User: The target is a bacterial Uma2 family endonuclease.

Target sequence: MTQLIRLLDPFVRGHGLGEIFPGPIDILFGEGDYLEPDLVFVSAGDAHLVTDRGVEGPPDLIVEIVSPSTAARDRGLKRDRYRLFGVPEYWVVDPHASSVEVWHFADGADACQAFASEETLQWRPRPDGPALAIDVAELVGGR

Starting minibinder sequence: NPFYKLLLRIIYRIEEALAEARARGGSPEVEDEIEELEELLEIAEDFYRYHKREYEREEREAQ

Predicted complex (target, then binder):
Amino acid sequence: MTQLIRLLDPFVRGHGLGEIFPGPIDILFGEGDYLEPDLVFVSAGDAHLVTDRGVEGPPDLIVEIVSPSTAARDRGLKRDRYRLFGVPEYWVVDPHASSVEVWHFADGADACQAFASEETLQWRPRPDGPALAIDVAELVGGR
Amino acid sequence: NPFYKLLLRIIYRIEEALAEARARGGSPEVEDEIEELEELLEIAEDFYRYHKREYEREEREAQ
């Protein structure tokens, strides 16, 4: 978690792209529905979603850091709920497997790219903006 | 703006998780959890201080 913030926050802040919030944080989807991801990014254009209770709508990125006991849920029902509520980008960070799975839901419900620890993940929060190259080994933190 | 207020809520919940982990005590897994929560608390407090300063600066400029 803390390594993920250290990798993302300087880039996000340095380019004025938005804000990173660590969990515990509530994402409120309306009608009493909520989820509590490990980390969220809210773009500057979506800053109006941020309230003192949580993020009231789909953030631009959700990251879940999984354990063996949570991994199936984070790849299954939790993923499906984030997609249903309009989250455009979802990461499953698995320190045990030393991998990251990236879901771009705009590309289809099953559109996933998996990255092993020796690979580099490119993150572009805005389609016409800068990209961050992330060493996956640094992101998973426990090589 | 509500950013620093949201961060206060996050900090409170991290402090609760720390208290619960310390009460369990003893195992290497719990000690790792405590260390990670302590690091996260530091980061959340830094974010809170940053956003609180920005809020206070904006209030002074609006006077």
């Amino acid at each position: 978690m803390t390594q993920l913030i250290r990798l993302l926050d300087p880039f996000v802040r340095g380019h004025g792209l938005g804000e990173i919030f660590p969990g515990p944080i509530d994402i409120l989807f309306g009608e009493g529905d909520y989820l509590e991801p490990d980390l969220v990014f809210v773009s500057a254009g979506d800053a109006h979603l941020v309230t003192d209770r949580g993020v009231e709508g789909p953030p631009d990125l959700i990251v879940e850091i999984v354990s063996p006991s949570t991994a199936a849920r984070d790849r299954g029902l939790k993923r499906d709920r984030y997609r249903l509520f309009g989250v455009p980008e979802y990461w499953v960070v698995d320190p045990h497997a030393s991998s990251v799975e990236v879901w771009h839901f705009a590309d289809g419900a099953d559109a996933c790219q998996a990255f092993a620890s020796e690979e580099t993940l490119q993150w572009r929060p805005r389609p016409d903006g800068p990209a961050l190259a992330i060493d996956v080994a640094e992101l998973v933190g426990g090589r | 703006n509500p950013f620093y207020k949201l961060l206060l809520r996050i900090i409170y919940r991290i402090e609760e998780a720390l208290a619960e982990a310390r009460a369990r005590g003893g195992s290497p897994e719990v000690e790792d959890e405590i260390e990670e929560l302590e690091e996260l608390l530091e980061i959340a407090e830094d974010f809170y201080r940053y956003h609180k300063r920005e809020y206070e600066r904006e209030e002074r400029e609006a006077q």

Every structure and binding effect discussed here is predicted by computation rather than measured. What does K5L do in the binder's first helix?

Model: Predicted affinity is lower. K5 rests against target D52, whereas the leucine design has no reliable placement on the target, so its contacts cannot be read. The starting design remains the baseline.

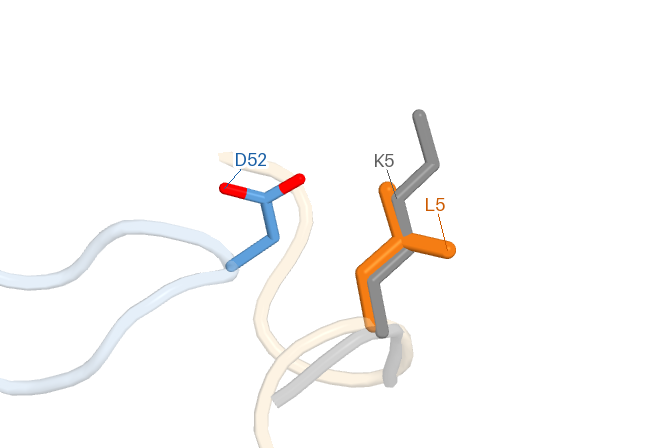
K5L beside target D52, with the old side chain in gray, the new one in orange and the target in blue. In every panel, a dashed line is a polar contact in that particular model; the text counts only contacts that most of the models share.

User: What about an aromatic ring there, K5F?

Model: This also lowers predicted affinity. The binding geometry again becomes uncertain, leaving it unclear how the ring would sit beside target D52. K5 stays.

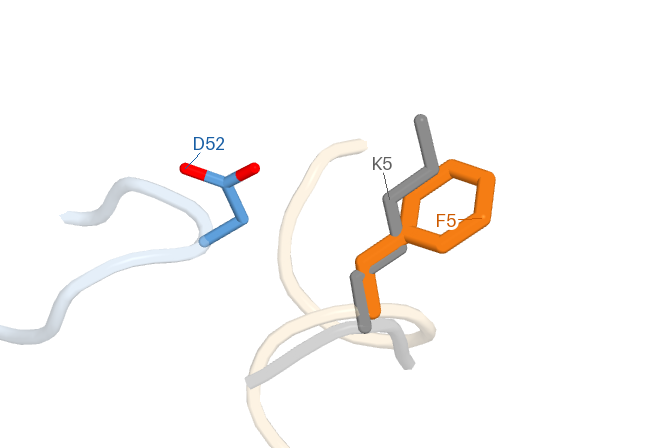
K5F with target D52.

User: And E15Q, further along that helix?

Model: Predicted affinity is much higher, and E15Q enters the baseline. Neither side chain touches the target consistently, although binder F3 gains a contact with target A47. Removing a negative charge might suit the acidic patch that this helix faces, but the contacts alone do not explain so large a gain.

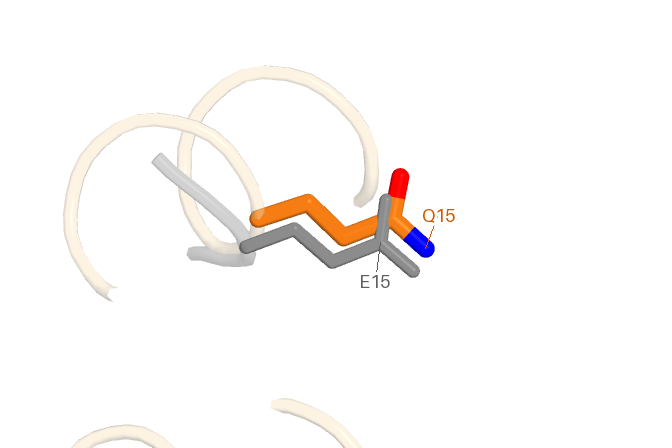
E15Q, with no target residue near enough to show.

User: How does N1S/F47M fare?

Model: It raises predicted affinity, and both mutations are carried forward. Position 1, in the binder's opening loop, has no lasting contact before or after. In the second helix, F47 lies against target I5, D9 and P22, while M47 keeps only P22. Flexible methionine may fit more easily than a rigid ring, but neither mutation can be credited separately.

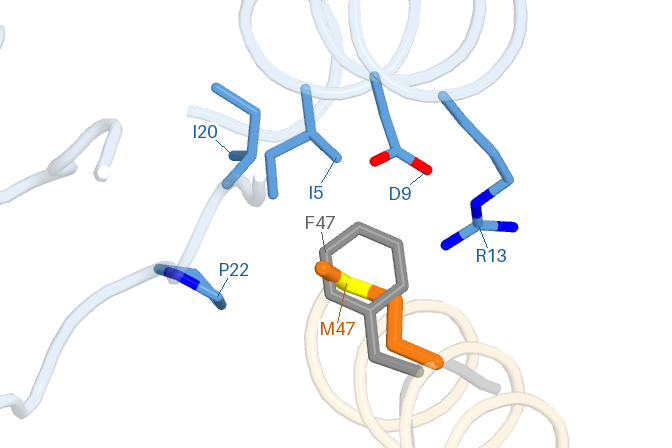
F47M among target I5, D9, R13, I20 and P22.

User: What happens with K5R?

Model: Predicted affinity is about the same. Arginine preserves the positive charge but only grazes target D52, which lysine sits against. The baseline keeps K5.

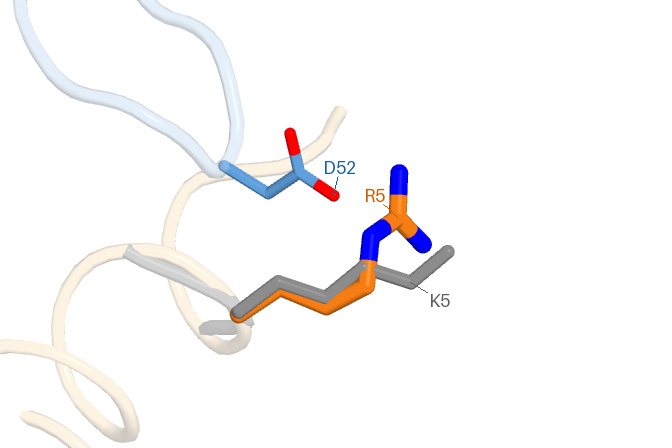
K5R next to target D52.

User: What about F3P, at the start of the first helix?

Model: Predicted affinity is higher, so F3P joins the baseline. F3 touches target E19, F21, A47 and V50, and the smaller proline retains E19 and F21. Binder S1 now forms a backbone-to-backbone hydrogen bond with target V50 and leans on T51. Binder I10 also reaches target P22, while binder H51 loses its packing against target E19 but keeps the hydrogen bond. Proline often suits the first turn of a helix, and here it may let the binder's tip settle onto the target loop.

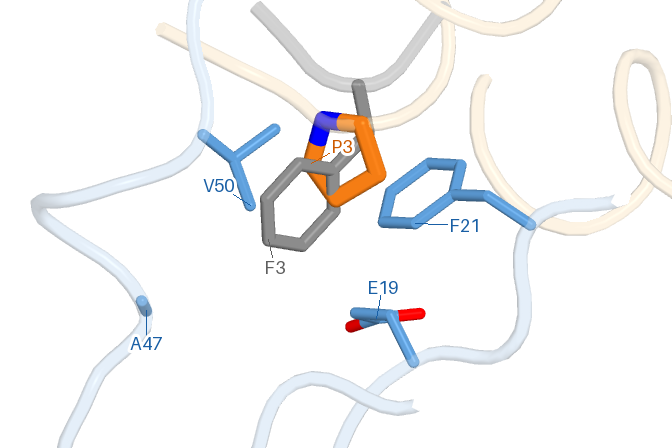
F3P with target E19, F21, A47 and V50.

User: What does K5L do on this baseline?

Model: This time predicted affinity is essentially unchanged, and the mutation is not kept. Leucine only brushes target D52, lysine's partner. Since the same mutation hurts the starting design, its cost seems to depend on the rest of the binder, perhaps because the newer interface relies less on K5.

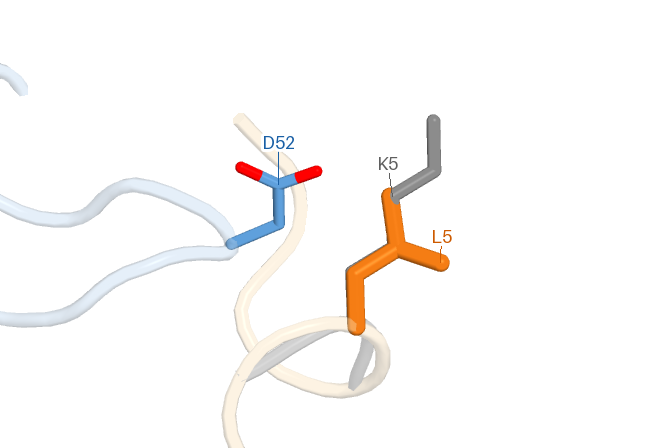
K5L near target D52.

User: How about L6N/H51Q, one mutation in each helix?

Model: Predicted affinity is much lower, and the baseline stands. L6 nestles among target F21, I25, V50 and G54, and binder H51 hydrogen-bonds to target E19. The new design has no dependable bound arrangement. Polar asparagine is plausibly a poor match for that greasy patch, though replacing H51 may contribute too.

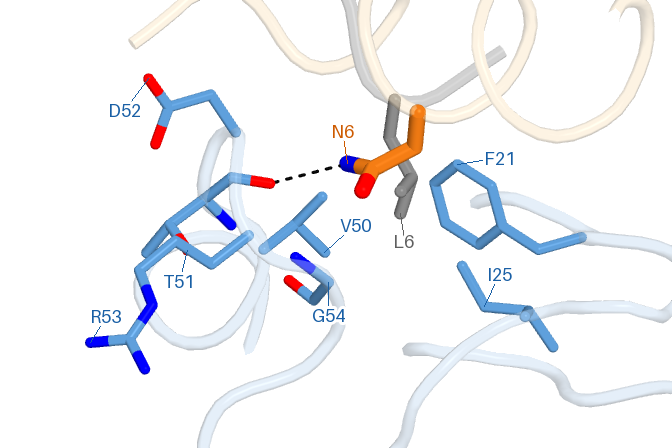
L6N amid target residues including F21, I25, V50 and G54.

User: And R9L/I43E?

Model: The pair sharply lowers predicted affinity and is dropped. In the baseline, R9 on the first helix lies along target R53, and I43 on the second meets target T2, I5 and R6. The new contacts are too uncertain to describe. Placing a charge where isoleucine covers the target helix could be costly, but that cannot be separated from the loss of R9.

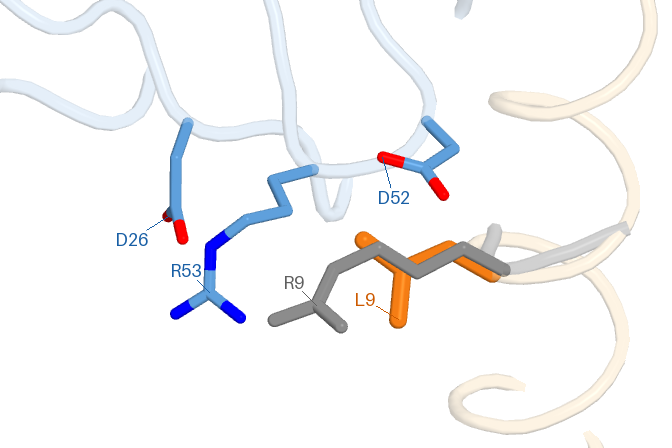
R9L overlaid on the earlier design's pose, with target D26, D52 and R53.

User: What comes of L6Y/R9V?

Model: Predicted affinity is far lower, so neither is kept. Tyrosine retains leucine's partners and adds target D52 and R53, while valine gives up arginine's contact with R53 and scarcely reaches D52. Binder P3 trades target E19 for A47 and V50, and binder Y4 gains a backbone hydrogen bond to E19. Meanwhile, binder S1 loses its hold on target V50 and T51. The bulkier ring may displace the binder's tip, although either mutation could be responsible.

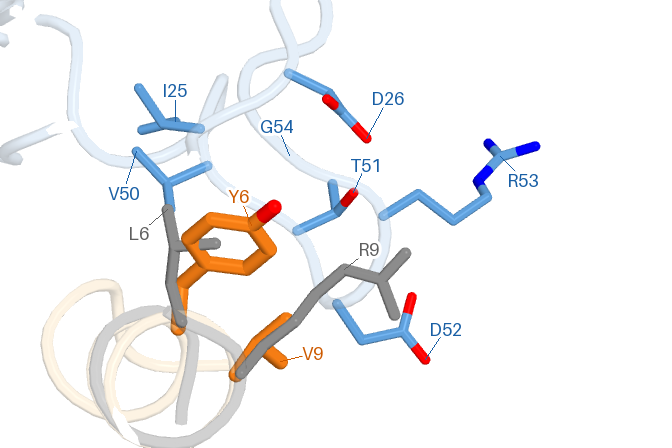
L6Y/R9V with target I25, D26 and the loop from V50 to G54.

User: What about E58A, late in the second helix?

Model: Predicted affinity hardly moves. Neither glutamate nor alanine has a steady partner on the target, and the baseline keeps E58.

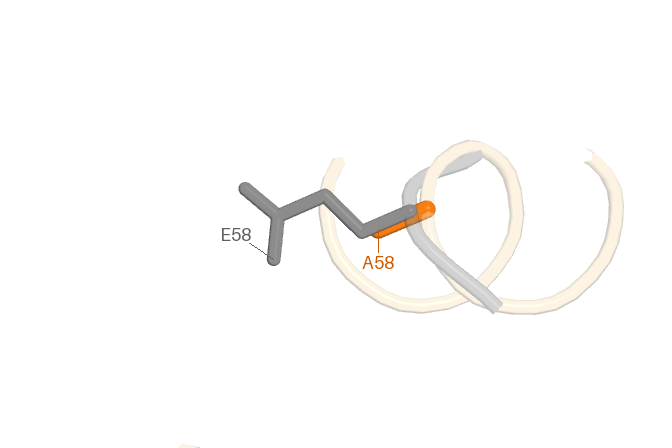
E58A, with no target residue within drawing range.

User: How does R13Y in the binder's first helix do?

Model: It gives much lower predicted affinity and is set aside. Binder R13 rests on target P24 and forms salt bridges with target D26 and E36. Tyrosine keeps only the P24 contact. Binder I10 also loses target P24 and I25, and binder L40 loses P22. New salt bridges link binder E35 and E39 to target R143, and binder D46 to target R13, but they apparently cannot compensate. Target D26 and E36 probably need a positive partner.

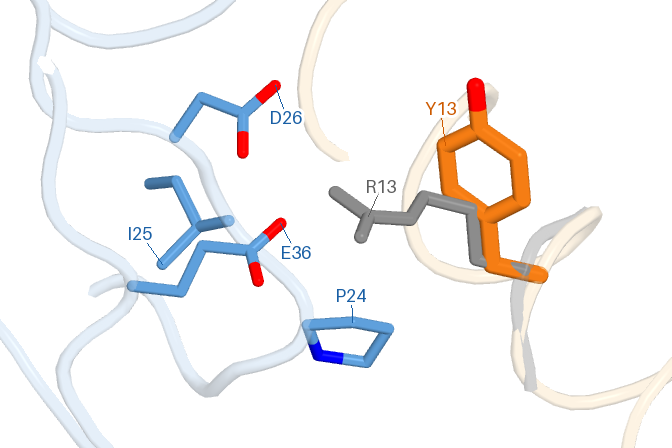
Binder R13Y with target P24, I25, D26 and E36.

User: And R13L/E39Y?

Model: Again predicted affinity is far lower, leaving the baseline as it is. No trustworthy binding mode emerges. Leucine cannot form the salt bridges of binder R13, and tyrosine removes the charge of E39, a second-helix residue that touches target T2 and pairs with target R6. Either loss could matter.

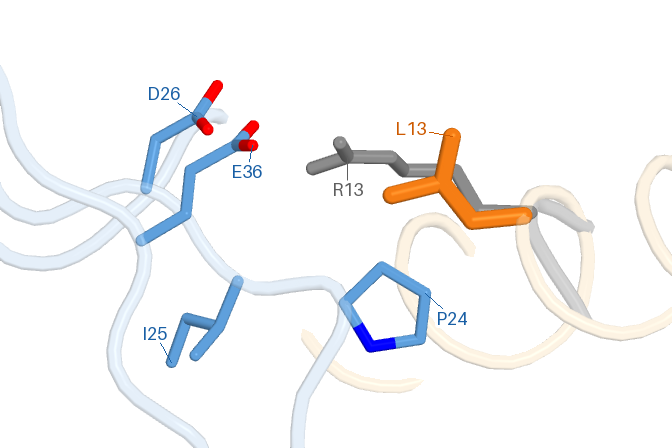
Binder R13L superimposed on the earlier design's pose, with target P24, I25, D26 and E36.

User: What does E39Q/L40W do?

Model: Predicted affinity falls steeply, and the pair is not carried forward. Q39 loses the salt bridge to target R6 and only skims T2. Binder L40 touches target T2 and P22, whereas tryptophan contacts M1, I5 and P22 and hydrogen-bonds to the backbone of G23. The lost charge pair, the added bulk or both may outweigh those gains.

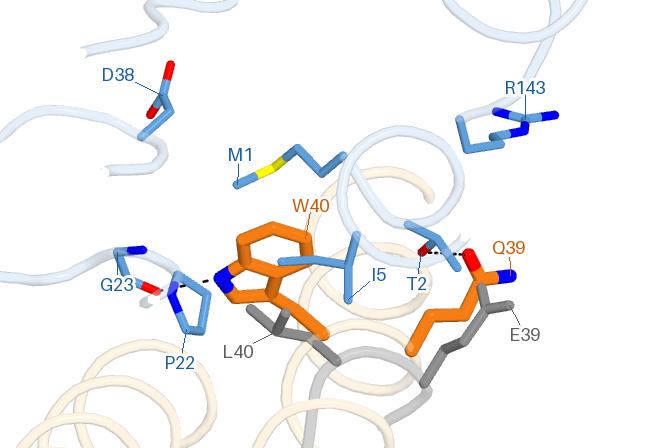
E39Q/L40W with target residues including M1, T2, I5, P22 and G23.

User: How about L6K/Y50F?

Model: Predicted affinity is much lower, and both are discarded. L6 occupies the nonpolar patch around target F21 and I25, while binder Y50, in the second helix, leans on target R13. The new design cannot be placed reliably. Burying lysine's charge is a plausible penalty, though losing tyrosine's hydroxyl may also matter.

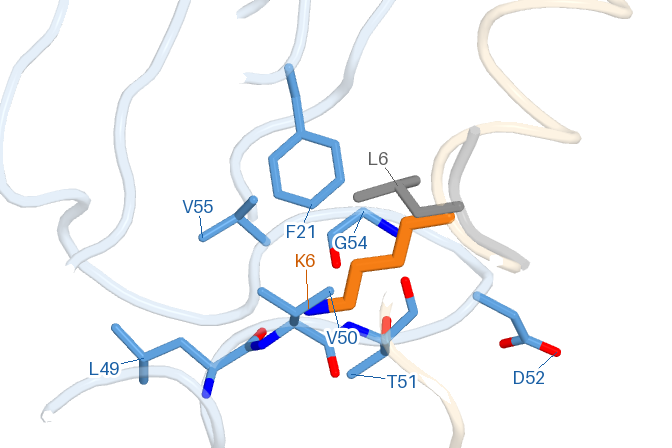
L6K laid over the earlier design's pose, with target residues including F21, V50, D52 and G54.

User: What about E45Q in the second helix?

Model: There is no appreciable change in predicted affinity, so E45 stays. Neither residue engages the target steadily. Compared with E15Q, this suggests that the benefit of replacing a glutamate depends on where it sits.

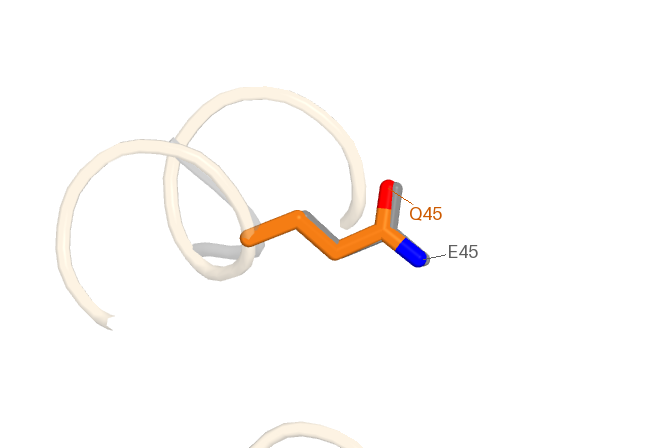
E45Q, with no target residue close enough to appear.

User: And R13K in the binder?

Model: Predicted affinity holds about level, and the baseline retains arginine. Lysine reproduces both the contact with target P24 and the salt bridges to D26 and E36. Taken with R13Y, this suggests that the position needs a long, positively charged side chain.

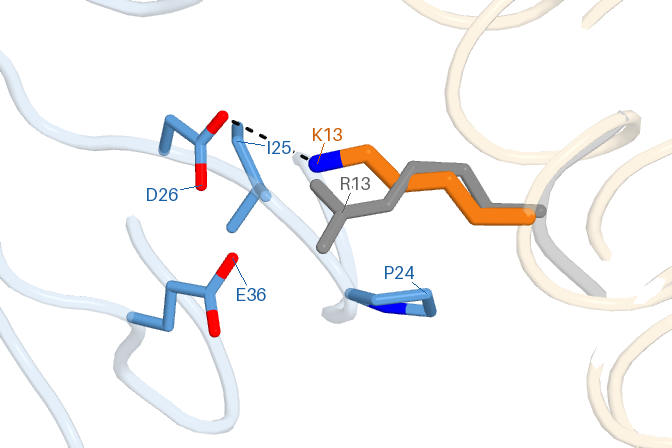
Binder R13K with target P24, I25, D26 and E36.

User: Which design is best overall, and what does this target want from a binder?

Model: The best carries N1S/F3P/E15Q/F47M, with far higher predicted affinity than the start and a confidently modelled interface.

Final sequence: SPPYKLLLRIIYRIQEALAEARARGGSPEVEDEIEELEELLEIAEDMYRYHKREYEREEREAQ

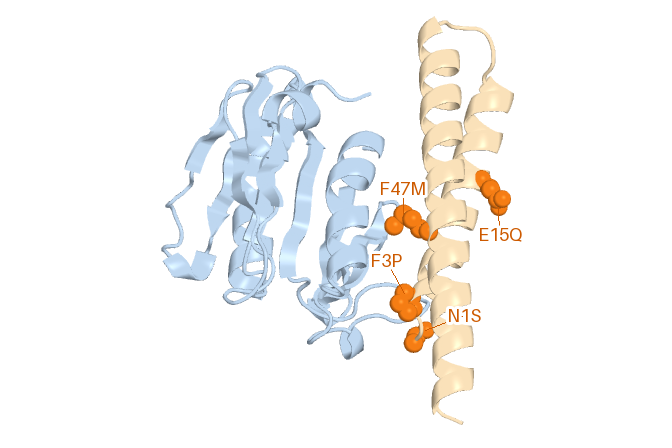
The whole final complex, with the target pale blue, the binder pale orange and the side chains that differ from the start as orange spheres.

In the binder's first helix, the predictions favor nonpolar L6, L7 and I10 over the target stretch from F21 to I25, and arginine or lysine at 13 to pair with target D26 and E36. They also prefer proline at 3, with S1 bonding to the target backbone, and glutamine over glutamate at 15.

In the second helix, the favored design sets nonpolar L40, I43 and M47 against the surface around target T2, I5 and P22. Acidic E39 pairs with target R6, and H51 hydrogen-bonds to target E19.

The predictions argue against losing the positive charge at binder position 13. Less certainly, since these mutations come in pairs, they disfavor polar, charged or bulky residues at 6, nonpolar ones at 9, neutral ones at 39, tryptophan at 40 and a negative charge at 43.